Researcher: The target is a bacteriophage protein from Burkholderiaceae, with this sequence: MEGKSSCLAGPRTMLPLTHIDARDTEMTIETLAARFQKSKGQPIQLGSDTVCAMYQMPISAGGHVLRILRASAKANPVQGLRLKIGGGELLINGQILSDIVLWADNSPKEVAVSISATKDTVLKIWNVWSIGGAMNAWIGNAGMLVAETDDNIWLRCSDGIGDVDFSDLVVSVDLHSDVGSI

The starting minibinder is: MKVEFIKLPNGKVLVRDKNAPDWDGPEEAGSEYDAKDLPPITEEDLKDVKNVEEFIALVERLKAEQ

Predicted starting complex, target first:
Amino acid sequence: MEGKSSCLAGPRTMLPLTHIDARDTEMTIETLAARFQKSKGQPIQLGSDTVCAMYQMPISAGGHVLRILRASAKANPVQGLRLKIGGGELLINGQILSDIVLWADNSPKEVAVSISATKDTVLKIWNVWSIGGAMNAWIGNAGMLVAETDDNIWLRCSDGIGDVDFSDLVVSVDLHSDVGSI
Amino acid sequence: MKVEFIKLPNGKVLVRDKNAPDWDGPEEAGSEYDAKDLPPITEEDLKDVKNVEEFIALVERLKAEQ
């Protein structure tokens, strides 16, 4: 009930002014991460934009190829795109994985990822960034704008550093179902 | 200290805000480190760390002091 330890317990101190505290928290501009916590990960509105924490791509059972084009990426911190699938496998560079990161500084601008889904499932896609070798996600002002066209899905991503900037990482993804060349 | 450290199955350490709610998304909100990339960190270093962003800044400062 009494959340403020400083004000009610300490008879002699503190002056209300400062500890009504303009609240250091109230002087802080609310980050997208804080807003996503309140929305429980649901998309949020920023002006006329709908901002997502994560893009979820439906994947039908069977084989697919996902082509990923990195159209632009801020150099520092290093940007990355993370892909995770629950009901299948991602095949890239001869490796079979369910969770991969394509870093801007060590992957080609154009990458093909083969997907083998054992059942209808979802591919989760979100941006990450690296500071001092540590991978970061969904803190600060991280978020994505998603624009679906007939041919591609465009992800314009803000990393968590500084103000919202949806040009920090811009990628296009395009899913092709593998019906065999046949 | 308002961050928590979670050992991941791959041997890395996830640092995240202690009160981050679970939601239908990746549970990996935060900063993921290889343990070998962390400098020596004392409890005194950590006592005033309020969130992951401050933890990242602490790590970078400590690495610069080595």

Modeller: The structures and binding effects here are all computed rather than measured, so they may be mistaken.

Researcher: Would p.Asp24Gln/p.Val52Leu tighten or loosen the binder's grip on the target?

Modeller: Loosen it, by prediction, so the starting design remains our reference. In a binder loop, Gln24 reaches target Met54 and Trp138, whereas aspartate has no steady partner. In the second helix, Leu52 meets target Ile139 as valine does, but neighbouring Glu53 loses its hydrogen bond to the backbone of target Gly140. That loss may matter, though neither mutation can be singled out.

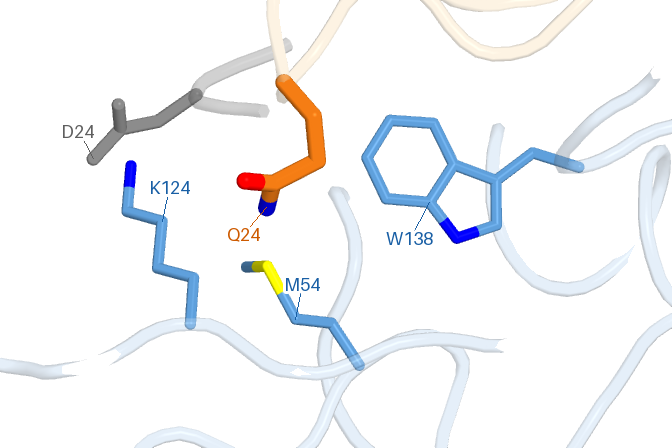
The p.Asp24Gln site near target Met54, Lys124 and Trp138, with the old side chain overlaid in gray, the new one in orange and target residues in blue. Only one of the repeated predictions is pictured each time, with dashes for its possible hydrogen bonds; some don't hold up in repeat predictions, and the text doesn't count them.

Researcher: What's the binding outcome of p.Ser31Tyr?

Modeller: A large predicted reduction. Ser31, in the binder's third strand, hydrogen-bonds to target Asn136, while its neighbours pair with the target's backbone. The mutant cannot be placed reliably, so its contacts are unknown. A bulky ring may not fit where the strands meet.

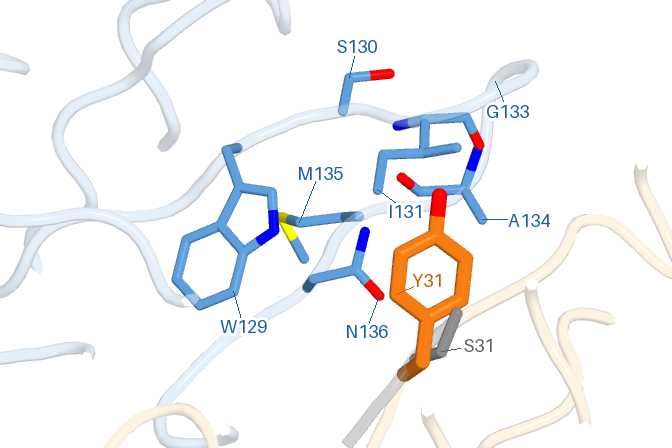
The p.Ser31Tyr mutant laid onto the reference pose, beside target Ala134, Met135 and Asn136.

Researcher: Does p.Gly25Phe improve recognition of the target?

Modeller: No, predicted recognition is about the same. The loop glycine grazes target Met54, while phenylalanine rests against target Trp138, and binder Trp23 gains contact with target Phe36. These additions bring no evident benefit, and glycine stays.

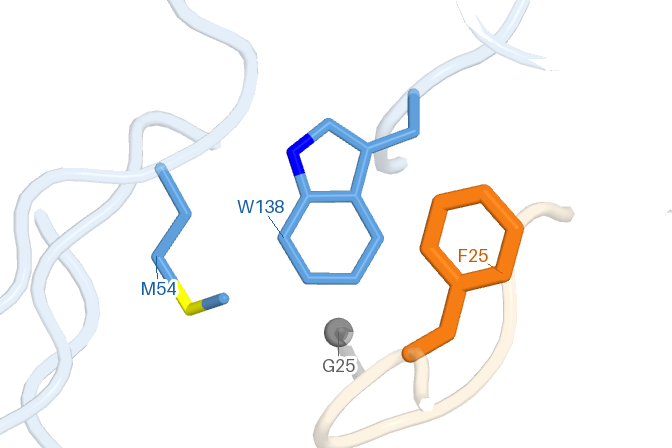
The p.Gly25Phe site with target Met54 and Trp138.

Researcher: What does p.Glu60Ala do to affinity?

Modeller: Lowers it, in the model. Glu60, in the binder's second helix, lies against target Ile131. Alanine loses that contact, and binder Lys63 loses its hydrogen bond to the backbone of target Gly132. The longer side chain may help seat this end of the helix.

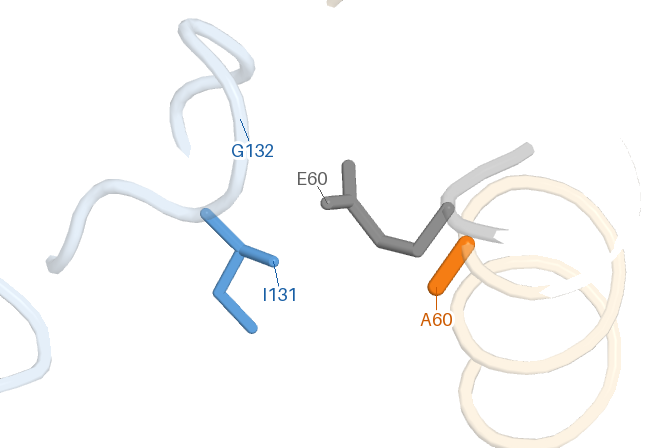
The p.Glu60Ala site with target Ile131 and Gly132.

Researcher: Does p.Ile56Gln give stronger binding than the reference?

Modeller: No, predicted binding weakens. Ile56, on the same helix, makes a hydrophobic contact with target Ile131. Glutamine still touches it and adds a hydrogen bond to target Asn136, while the pose shifts and binder Asp24 forms a salt bridge with target Lys124. The new polar contacts apparently fail to replace a good nonpolar fit.

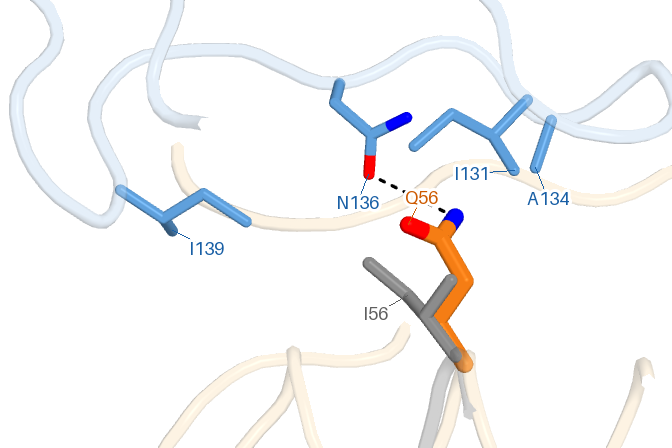
The p.Ile56Gln site among target Ile131, Ala134, Asn136 and Ile139.

Researcher: Would p.Glu60Lys tighten or loosen the grip?

Modeller: Loosen it, the prediction says. Like alanine, lysine gives up the contact with target Ile131, and binder Lys63 again loses its bond to target Gly132. Length alone therefore seems insufficient, and glutamate's charge or shape may help position Lys63.

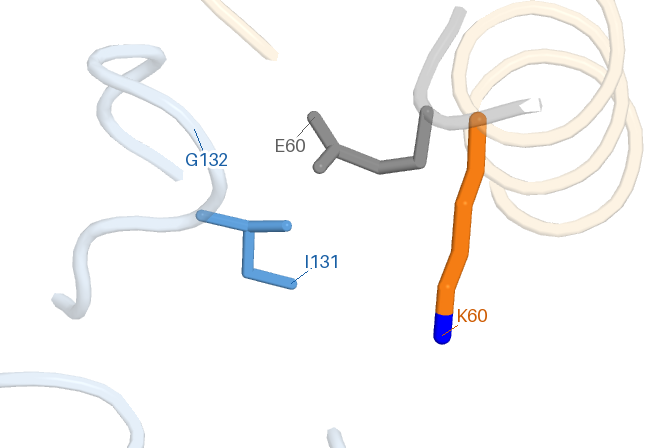
The p.Glu60Lys site with target Ile131 and Gly132.

Researcher: What's the outcome for binding with p.Asp24Tyr?

Modeller: No meaningful shift is predicted. Unlike the unengaged aspartate, tyrosine nestles against target Gly41, Ala53, Met54 and Trp138 and hydrogen-bonds to that glycine's backbone. Binder Glu28 also reaches target Trp138. The contacts don't explain the lack of gain, and the reference stands.

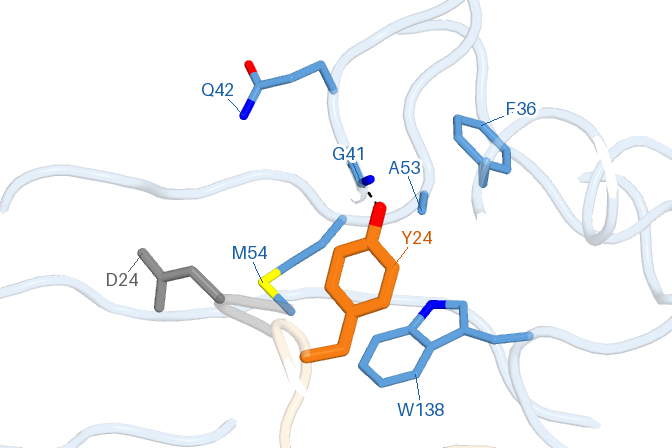
The p.Asp24Tyr site, with the old binder overlaid on the new pose, near target Gly41, Ala53, Met54 and Trp138.

Researcher: Does p.Glu28Ala/p.Lys63Arg confer better recognition?

Modeller: No, modelled recognition is essentially unaffected. In the binder's loop, Glu28 forms a salt bridge with target Arg82 but sits near the like charge of target Asp99. Alanine sheds both and only brushes target Ala137. On the helix, Arg63 keeps lysine's hydrogen bond to target Gly132 and also leans against that residue. Neither mutation is kept.

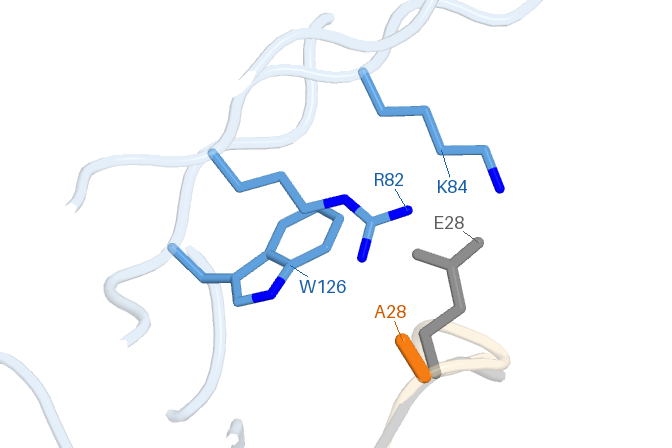
The p.Glu28Ala site in the double mutant, with target Arg82, Lys84 and Trp126.

Researcher: What does p.Glu28Ala alone do to affinity?

Modeller: Nothing meaningful; computed affinity holds steady, and the reference is unchanged. The bridge to target Arg82 goes, while binder Ala28 and Asp24 both touch target Trp138. Losing an attraction and a repulsion together may roughly cancel out.

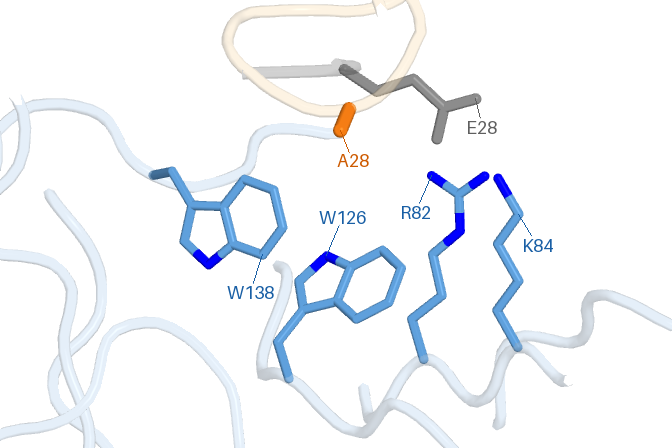
The p.Glu28Ala site with target Arg82, Lys84, Trp126 and Trp138.

Researcher: Does p.Asp22Tyr/p.Glu28Gln bring stronger binding than the reference?

Modeller: Yes, stronger binding is predicted, and this mutant becomes the reference. Binder loop position 22 has no steady target contact before or after. Gln28 gives up glutamate's salt bridge and just skims target Trp138. However, binder Glu32 now bridges to target Arg82, and binder Glu27 meets target Lys84. Removing two negative charges may let the remaining ones pair more favourably, but neither mutation can take the credit alone.

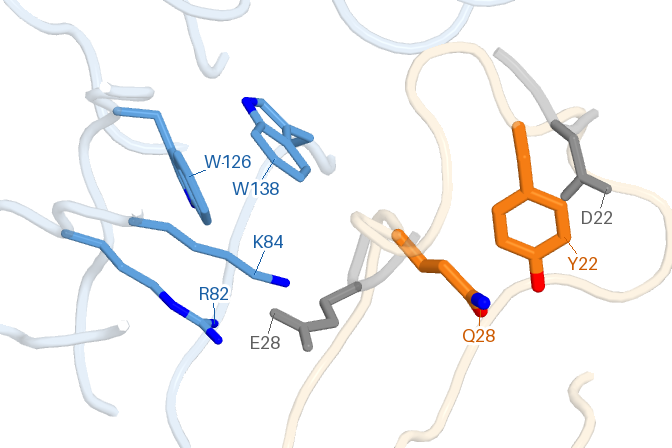
The p.Asp22Tyr/p.Glu28Gln mutations with target Arg82, Lys84, Trp126 and Trp138.

Researcher: Would p.Ala29Pro tighten or loosen the hold on the target?

Modeller: Tighten it greatly, by prediction, so it joins the reference. Proline sits against target Trp138 as alanine does, while binder Trp23 gains target Phe36 and binder Glu27 gains target Lys124. Proline's ring restricts the backbone, which plausibly holds the loop in a shape suited to this surface.

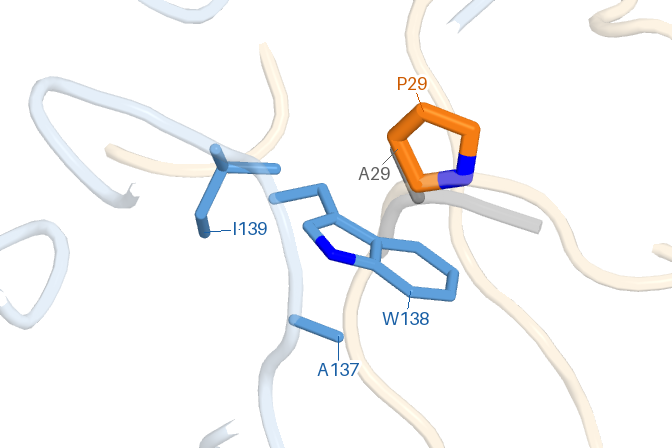
The p.Ala29Pro site with target Ala137, Trp138 and Ile139.

Researcher: How does binding fare with p.Ala20Gln/p.Gln28Asp?

Modeller: A large reduction is expected. Binder Ala20 fits against target Gln37, which the larger glutamine hardly touches. Asp28, like Gln28, only skims target Trp138. Elsewhere in the loop, Trp23 loses target Phe36, and Glu27 loses target Lys84 and Lys124. The loop seems to become unseated, though either mutation could be responsible.

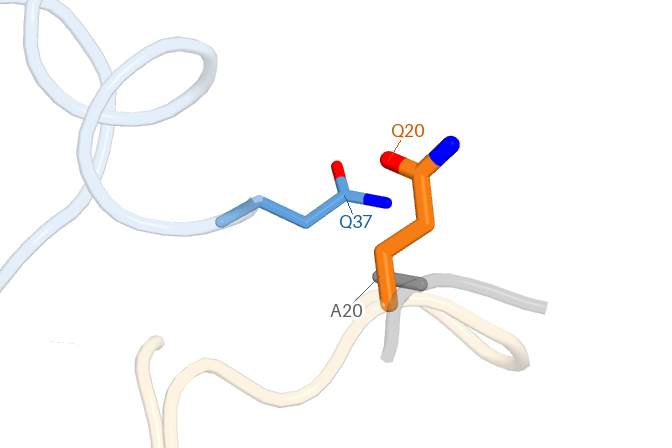
The p.Ala20Gln site with target Gln37.

Researcher: Does p.Pro21Phe/p.Trp23Phe improve recognition?

Modeller: No, predicted recognition hardly changes, so neither is carried forward. Binder Phe21 keeps proline's contact with target Gln37 and adds target Phe36, Gly41 and Trp138. Binder Phe23 retains target Ala53 and Trp138 and adds Met54, but lacks tryptophan's reach to Phe36, Lys40 and Gly41. The two rings appear to share out much the same patch.

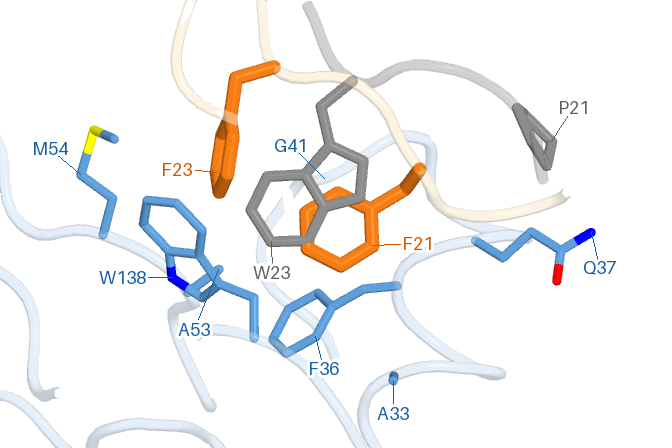
The p.Pro21Phe/p.Trp23Phe mutations with target Phe36, Gln37, Gly41, Ala53, Met54 and Trp138.

Researcher: What does p.Glu32Ser do to the binder's affinity?

Modeller: Lowers it sharply, in the model. Serine preserves the strand's backbone hydrogen bond with target Met135, but loses glutamate's packing against that residue and its salt bridge to target Arg82. Binder Glu27 also loses target Met54 and Lys124. Backbone pairing alone seems insufficient here.

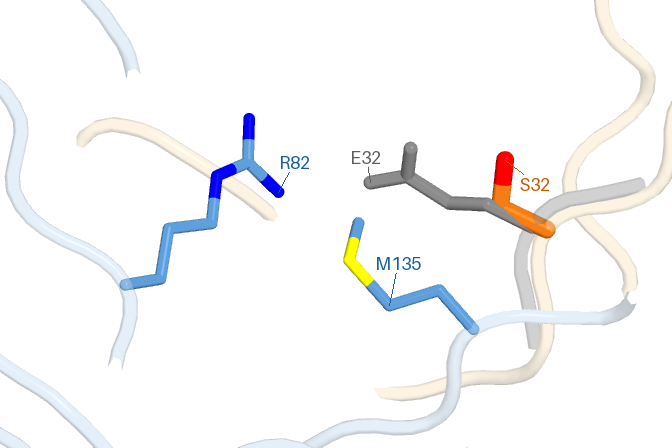
The p.Glu32Ser site with target Arg82 and Met135.

Researcher: Does p.Pro29Lys produce stronger binding than the reference?

Modeller: No, predicted binding weakens greatly, and proline stays. Proline rests on target Trp138, whereas the lysine mutant has no dependable placement from which to read contacts. A flexible, charged residue may sacrifice both the loop's stiffness and its nonpolar fit.

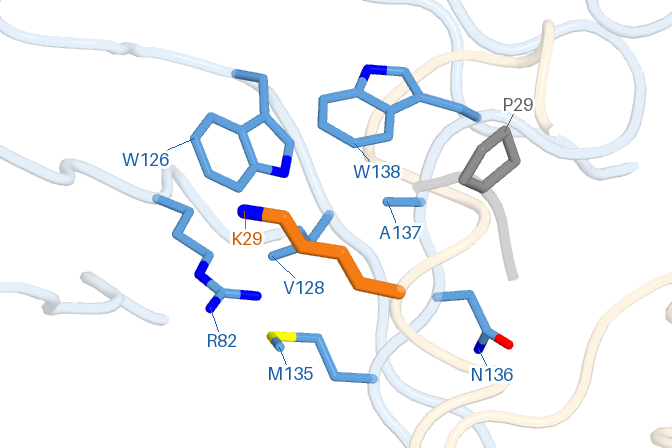
The p.Pro29Lys mutant laid onto the reference pose, near target Arg82, Trp126 and Trp138.

Researcher: Which design comes out best overall?

Modeller: The one carrying p.Asp22Tyr/p.Glu28Gln/p.Ala29Pro, which is predicted to bind far better than the start, with a confidently modelled interface. Its sequence is: MKVEFIKLPNGKVLVRDKNAPYWDGPEQPGSEYDAKDLPPITEEDLKDVKNVEEFIALVERLKAEQ

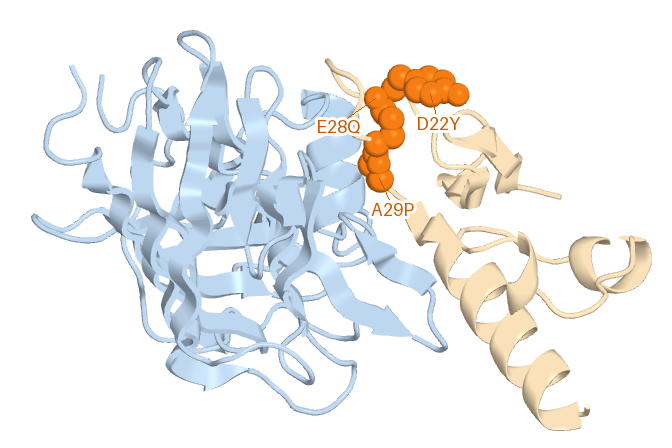
The final complex, with the target in pale blue, the binder in pale orange and the side chains changed by p.Asp22Tyr/p.Glu28Gln/p.Ala29Pro as orange spheres.

Researcher: What does this target want from a binder?

Modeller: The predictions favour a binder strand whose Gly30 and Glu32 pair with the backbone of target Ala137 and Met135. They favour small, polar serine over bulky tyrosine at position 31, and at 32 an acidic side chain long enough to reach target Arg82.

In the binder's loop, they favour proline at 29 against target Trp138, with aromatic cover nearby from Trp23 or a pair of phenylalanines at 21 and 23. Binder Glu27 ends up forming salt bridges with target Lys84 and Lys124, while position 28 needs no charge. Extra rings at 24 or 25 add contacts without a predicted gain.

Along the binder's second helix, they favour hydrophobic Ile56 and the original Glu60 against target Ile131, with binder Glu53 and Lys63 bonding to the target's backbone. They argue against lysine at 29, shortening 32 to serine, polar glutamine at 56, and alanine or lysine at 60.